Questions and Answers on a Nanobody Against a Transcriptional Regulator

What is the target, and how does the starting design sit on it? The target is a transcriptional regulator from Acidithiobacillaceae, perhaps only one domain of it. The binder is a nanobody, a single antibody domain of 122 residues, numbered here sequentially along the chain. Nobody has made or tested any binder described here: the structures and the binding effects alike are computed predictions.

Target sequence: MNLISYLDEFGNSALAQALGVTPSLISQWKTGRRNISPESAIRIERATAGAVTRAELRPDIFGPLHHEPQDRGAA

Starting design: QVQLVESGGGLVQAGGSLRLSCAASGLTVSDYNLGWFRQAPGKEREFVAAITYAGLLYYADSVKGRFTISRDNSKNTQYLQMNSLKPEDTAVYYCAAGDPDRGNFGRDVDYWGQGTQVTVSS

In silico complex, binder last:
């Protein structure tokens, strides 16, 4: 399940609370305004029990088909 | 040694309620993904509900709005509150625990209870 679909079903605030982050950060990840760090991708996968995987969040780093990561920078 | 022991199953009329309990020993429930699965005669075991170690909640579509999973860390126990029960909820119910570091909980259950029968009569 991708992050957008997950958040549409389960809500931004639930994930924010589970990760100990702000709903604003979840919103920024959802819209693509902030890059999801590899560490955050691992934490999201663990917190969601695999419903959203690190490979889905960062295919450039964890995906089998990507050779050059695209990183837009985290603020 | 890890043990998960279910209780609270039984016979109930349609529209009724039951509360299942799953007491754990040999693990700390706050460190694990916890859940309930069920298996009706002649069917595959199916997911019912989960609470991740981080507190995220998941429910099968067939039980949403009727069932509530919870945990009590002080009693090292998880619960399944089942309301508005239907005959199609009849199954053996299994509690489950999975190590968050081992991957997908729905695929990678580490520990199972022995099961408790729930029978819903019309």

In the model, the binder's CDR2 lies over target helices. L56 fills a greasy patch made by A14, L15, A18, A47 and T48, with A54 beside it on A18 and A47. Y58 reaches Y6, F10 and T48, while T52 and Y53 cover A47, and Y53 also touches R46. At the edges, the binder's K64 pairs with target E9 and its D101 with target R46. In CDR3, F105 makes a backbone-to-backbone hydrogen bond with A49, where a small loop, A49 to A51, begins. This is the first working design.

1. T52, in CDR2, uses its side chain to hydrogen-bond the backbone of target A47, and also packs against that residue. With respect to the target, is the T52S mutant predicted to bind more tightly than the working design? No; predicted binding is weaker, and T52 stays. The model gives S52 no dependable placement. Serine keeps the hydroxyl but lacks threonine's methyl group, so lost packing may be the reason.

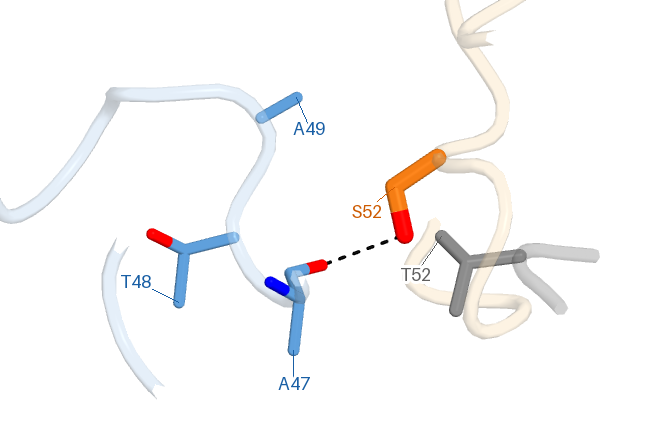
Close-up of T52S, with the old side chain in gray, the new one in orange and target residues A47, T48 and A49 in blue. In every panel, a dashed line is a polar contact in that particular model; the text counts only contacts that most of the models share.

2. Y53, also in CDR2, lies against target R46 and A47. Is the Y53Q mutant predicted to lose or gain affinity relative to the working design? It is predicted to lose affinity, so Y53 stays. Q53 has no reliable modelled position. Glutamine is polar but has no aromatic ring, which probably leaves R46 and A47 less well covered.

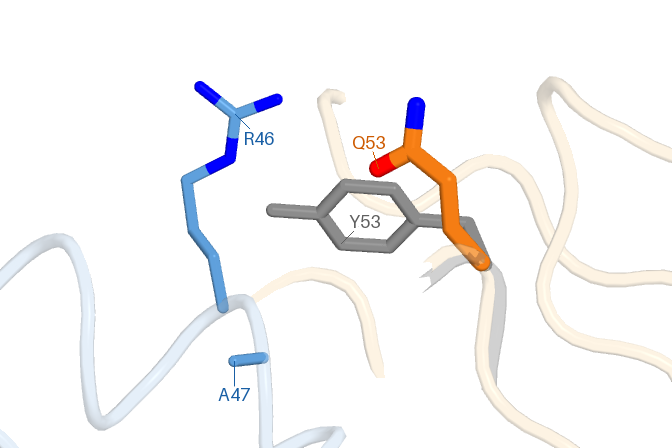
Close-up of Y53Q, laid onto the earlier design's pose, with target residues R46 and A47.

3. N104, in CDR3, only grazes target A49 and G50. Is the N104Y mutant predicted to be better, worse, or the same as the working design for binding the target? About the same, so the working design is kept. Y104 does pack on A49, G50 and T53 of the target, yet the added contact brings no predicted benefit, and the contacts don't show why.

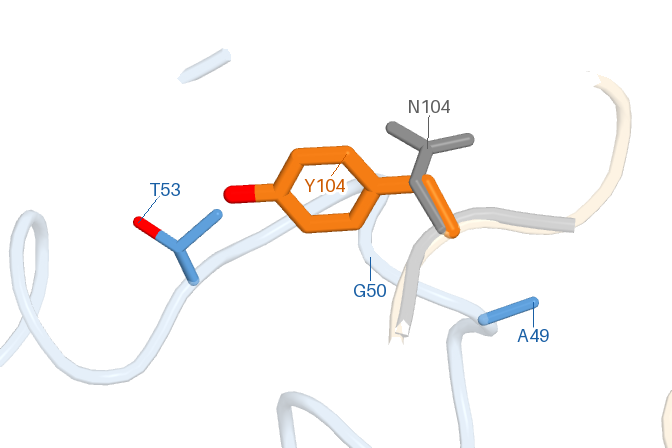
Close-up of N104Y, with target residues A49, G50 and T53.

4. What if T52, with its hydrogen bond to the backbone of target A47, becomes asparagine? Does the T52N mutant bind more tightly than the working design, by prediction? No; binding is predicted to be far weaker, and T52 remains. N52 cannot be placed with confidence. Asparagine can still hydrogen-bond, but it is larger and more polar than threonine, and may suit the spot beside A47 poorly.

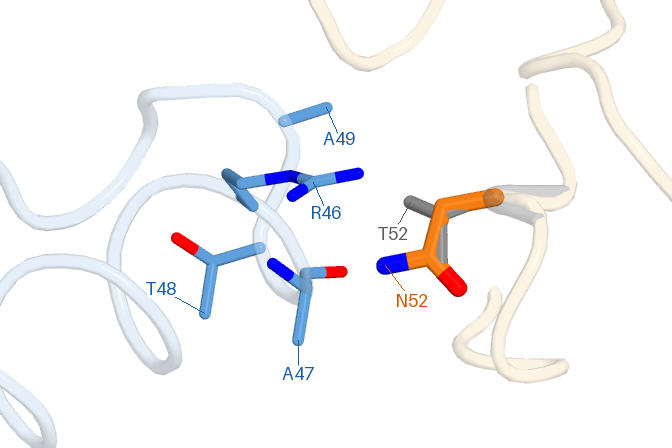
Close-up of T52N, laid onto the earlier design's pose, with target residues R46, A47, T48 and A49.

5. Three changes now come together. N33 in CDR1 just brushes target A49, T52 bonds to and packs on A47, and A54 packs on A18 and A47. Does the N33R/T52I/A54I mutant lose or gain predicted affinity relative to the working design? It loses a great deal, and none of the changes is kept. No new side chain has a trustworthy position. Isoleucine at 52 cannot make the old side-chain hydrogen bond, but the trial cannot divide the blame among the three.

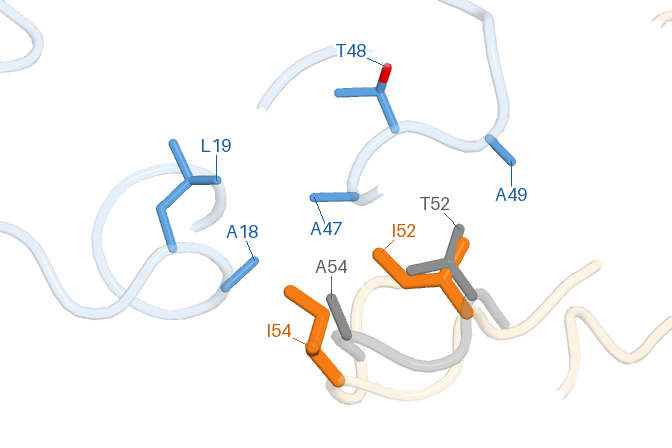
Close-up of A54I and T52I, laid onto the earlier design's pose, with target residues A18, L19, A47, T48 and A49.

6. N104 returns, still lightly touching target A49 and G50. Is the N104D mutant predicted to be better, worse, or the same as the working design? Far worse, so asparagine stays. D104 has no settled place in the model. Aspartate is close to asparagine in size but carries a negative charge, which is probably costly beside these small, uncharged residues.

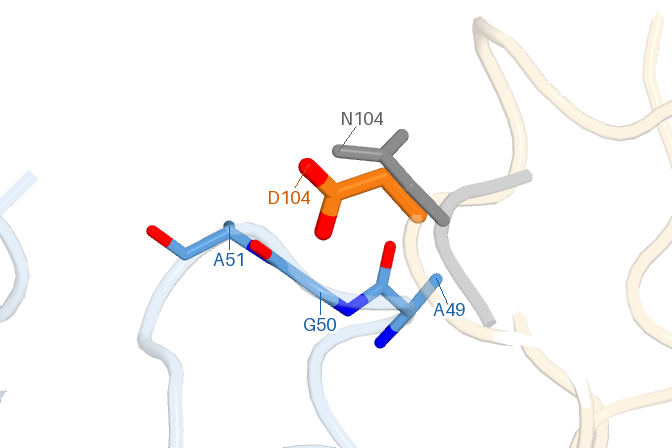
Close-up of N104D, laid onto the earlier design's pose, with target residues A49, G50 and A51.

7. In CDR2, L56 fills the patch of A14, L15, A18, A47 and T48, L57 skims F10, and Y58 packs on Y6, F10 and T48 with hydrogen bonds to Y6 and the backbone of T48. With respect to the target, is the L56P/L57Q/Y58R mutant predicted to bind more tightly than the working design? No; predicted binding is much weaker, and all three residues stay. None of the replacements is placed reliably. Losing greasy and aromatic surface is a likely cause, though the changes cannot be told apart here.

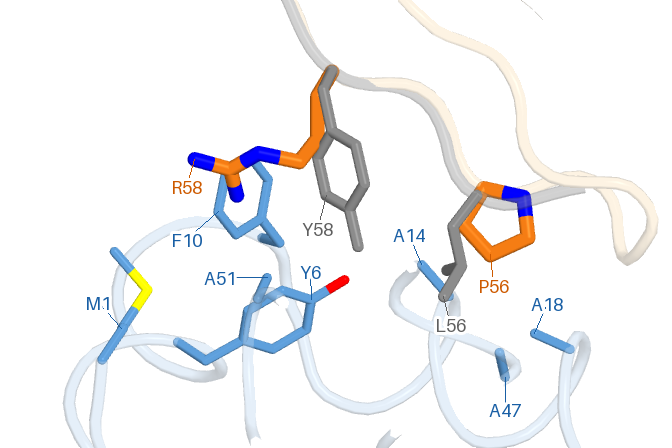
Close-up of Y58R and L56P, laid onto the earlier design's pose, with target residues M1, Y6, F10, A14, A18, A47 and A51.

8. G106, in CDR3, has no steady contact with the target. Does the G106F mutant gain or lose predicted affinity relative to the working design? It gains affinity, and becomes the new working design. F106 packs on target A49 and A51, and Y58 now reaches A51 too, although T52 no longer packs on A47. A large aromatic ring probably covers apolar surface that glycine left open.

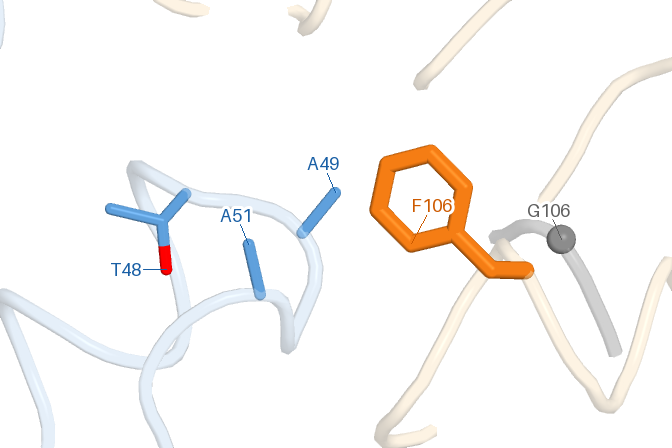
Close-up of G106F, with target residues T48, A49 and A51.

9. L57 skims target F10, P100 in CDR3 packs on R46, and the new F106 covers A49 and A51. Is the L57Q/P100D/F106V mutant predicted to be better, worse, or the same as the working design? Far worse, so all three changes are dropped. None of the new side chains is confidently positioned. Valine is smaller than phenylalanine and has no ring, which may contribute, but the trial does not isolate any one change.

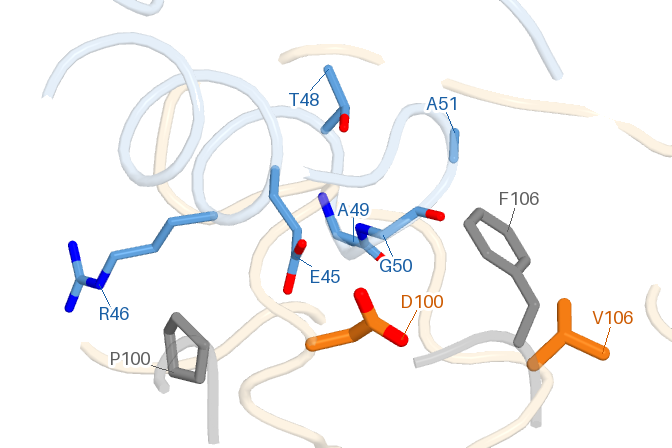
Close-up of F106V and P100D, laid onto the earlier design's pose, with target residues E45, R46, T48, A49, G50 and A51.

10. Y58 now packs on target Y6, F10, T48 and A51, and hydrogen-bonds to Y6 and the backbone of T48. Taken alone, does the Y58R mutant bind more tightly than the working design, by prediction? No; binding is predicted to be far weaker, and tyrosine stays. R58 merely grazes A51. N33 and T52 pick up some packing, on A49 and on A47 and T48, but A54 loses A18. A charged, flexible chain seems a poor stand-in for an aromatic ring here.

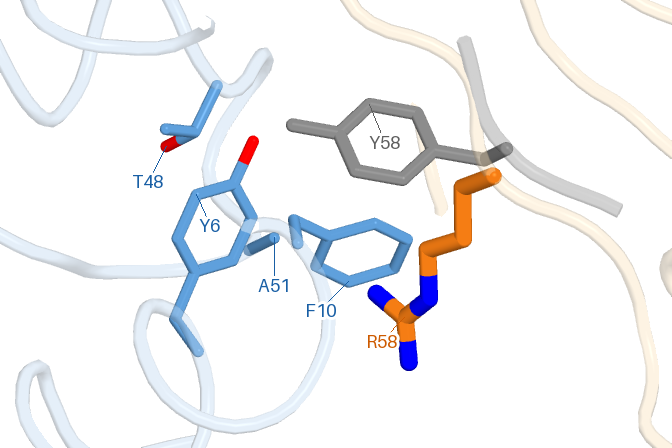
Close-up of Y58R, with target residues Y6, F10, T48 and A51.

11. L57 makes only slight contact with target F10. Does the L57A mutant lose or gain predicted affinity relative to the working design? It loses a great deal, so leucine stays. A57 touches F10 just as lightly, and T52 even gains packing on A47 and T48. The contacts do not explain the loss; leucine may matter within the binder itself.

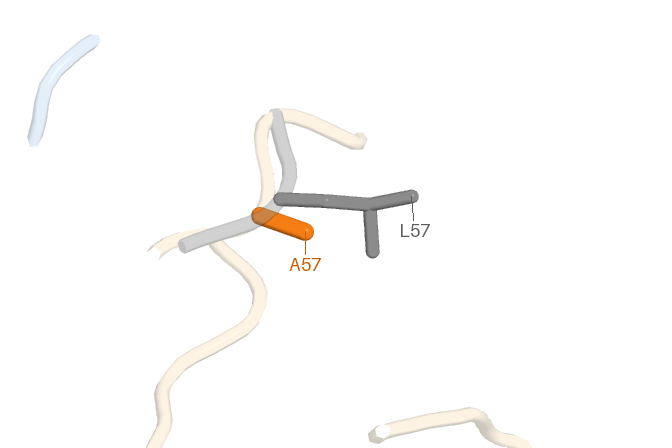
Close-up of L57A, with no target residue close enough to be drawn.

12. In the working design, Y53 hydrogen-bonds to target R46 and packs on R46 and A47. Is the Y53D mutant predicted to be better, worse, or the same? Far worse, so the change is rejected. D53 does form a salt bridge with R46, but T52 loses its hydrogen bond to A47, and A54 and L56 lose their packing there. One charge pair apparently doesn't repay the lost aromatic surface.

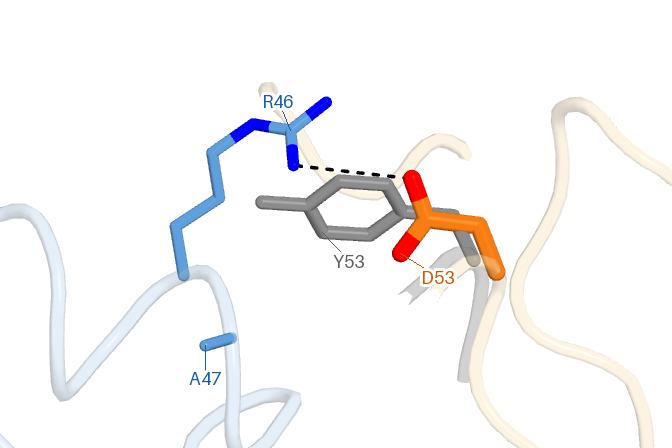
Close-up of Y53D, with target residues R46 and A47.

13. N104 now hydrogen-bonds to the backbone of target G50 and packs on it. With respect to the target, is the N104P mutant predicted to bind more tightly than the working design? No; predicted binding is far weaker, and N104 stays. P104 only grazes A49 and G50, the whole pose shifts, and F106 loses its packing on A49. Proline's side chain cannot make that hydrogen bond, and its rigid ring may also disturb the loop.

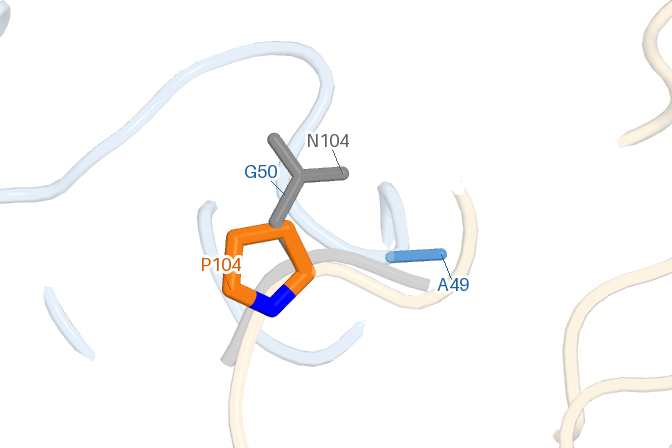
Close-up of N104P, with target residues A49 and G50.

14. N33, in CDR1, barely meets target A49. Does the N33H mutant gain or lose predicted affinity relative to the working design? It gains affinity, and is carried forward as the new working design. H33 hydrogen-bonds through its side chain to the backbone of R46 and packs on A49. T52 regains packing on A47 while Y53 gives up its own. Histidine probably helps by joining a polar group to a flat ring.

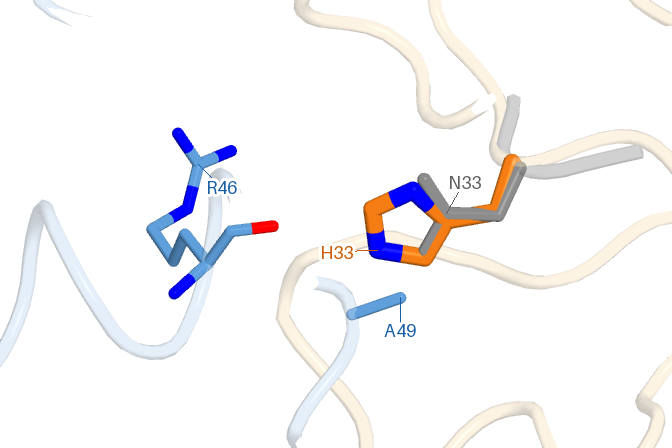
Close-up of N33H, with target residues R46 and A49.

15. Y53 still hydrogen-bonds to and packs on target R46. Is the Y53W mutant predicted to be better, worse, or the same as the working design? Far worse, so tyrosine stays. W53 packs on both R46 and A47, but T52 loses its packing on A47. Tryptophan keeps an aromatic surface, so its greater bulk may be what crowds this spot.

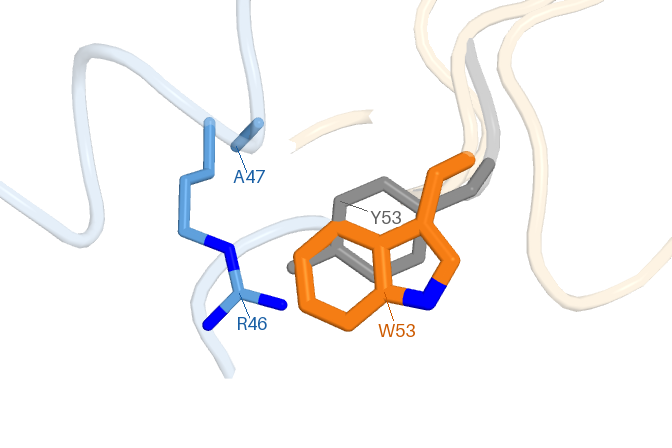
Close-up of Y53W, with target residues R46 and A47.

16. L56 sits among target A14, L15, A18, A47 and T48. On its own, does the L56N mutant bind more tightly than the working design, by prediction? No; binding is predicted to be far weaker, and leucine stays. N56 has no dependable placement. A polar side chain is probably ill suited to a patch this greasy.

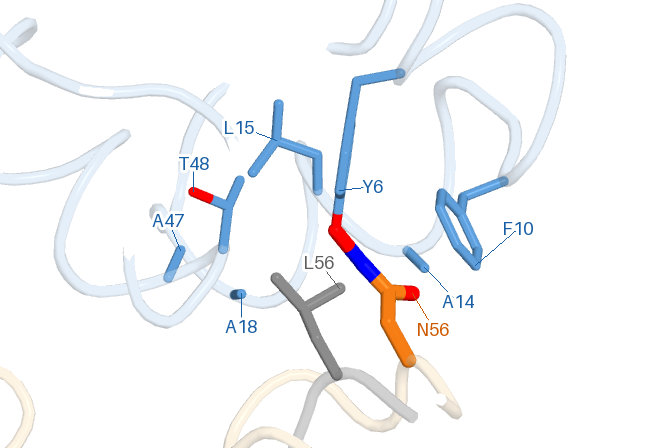
Close-up of L56N, laid out with target residues Y6, F10, A14, L15, A18, A47 and T48.

17. Y58 keeps its packing on target Y6, F10, T48 and A51 and its two hydrogen bonds. Does the Y58L mutant lose or gain predicted affinity relative to the working design? It loses a great deal, and tyrosine stays. L58 still packs on Y6 and F10, but the hydrogen bonds and the contacts with T48 and A51 are gone, and binder D61 comes near target E9, which has the same charge. Greasiness alone seems not to replace tyrosine's ring and hydroxyl.

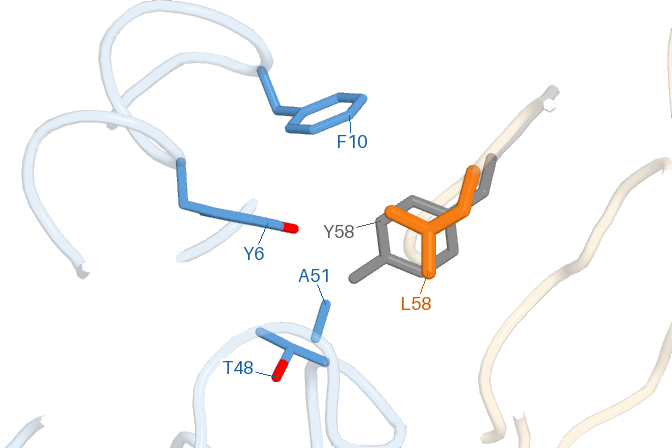
Close-up of Y58L, with target residues Y6, F10, T48 and A51.

18. T52 hydrogen-bonds to the backbone of target A47 and packs on A47 and A49, while R102 and D108, both in CDR3, have no steady target contact. Is the T52S/R102S/D108N mutant predicted to be better, worse, or the same as the working design? Better, and all three changes are kept. S52 retains the hydrogen bond to A47 but loses the packing, Y53 loses its hydrogen bond to R46, and S102 and N108 still have no steady contact. The contacts do not explain the gain, and the changes cannot be separated.

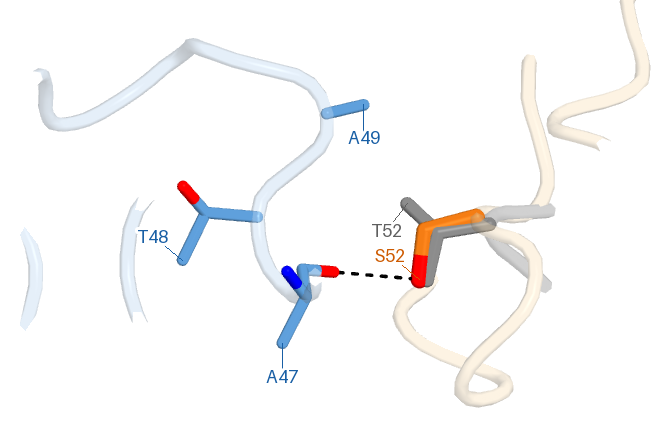
Close-up of T52S, with target residues A47, T48 and A49.

Which design is the overall best? It is this last mutant, which carries N33H, T52S, R102S, G106F and D108N and is predicted to bind far better than the starting design.

Final design: QVQLVESGGGLVQAGGSLRLSCAASGLTVSDYHLGWFRQAPGKEREFVAAISYAGLLYYADSVKGRFTISRDNSKNTQYLQMNSLKPEDTAVYYCAAGDPDSGNFFRNVDYWGQGTQVTVSS

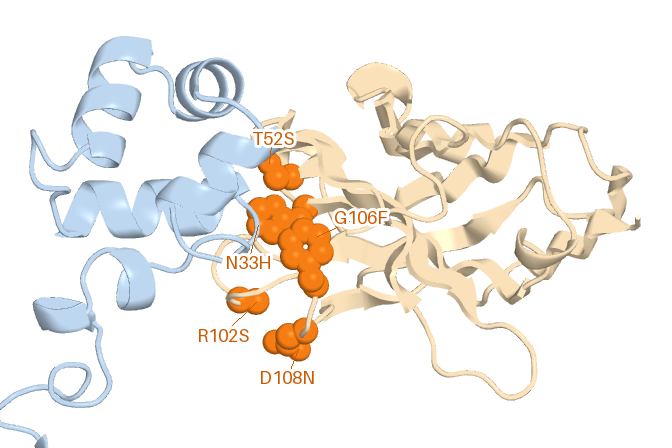
The whole final complex, with the target in pale blue, the binder in pale orange and the side chains that differ from the start as orange spheres.

What, then, does this target want from a binder? The predictions favor a greasy CDR2 center: leucine at 56 for the patch around A14, L15 and A18, and tyrosine at 58, where both arginine and leucine fare far worse. They favor tyrosine at 53 beside R46, over glutamine, aspartate or tryptophan. Leucine at 57 is also worth keeping, though its contacts do not say why.

Around the loop from A49 to A51, the predictions favor phenylalanine at 106 and histidine at 33. Position 104 accepts asparagine or tyrosine about equally, but not aspartate or proline. Position 52 calls for a small side chain with a hydroxyl; serine does worse alone in the starting design, yet belongs to a better mutant later, so the choice between it and threonine stays open. The pairings of K64 with E9 and D101 with R46 persist in the final model, but no trial tests them.

What is best avoided? Polar or charged replacements in the CDR2 patch, and the assumption that one new contact, even a salt bridge, makes up for lost shape and packing.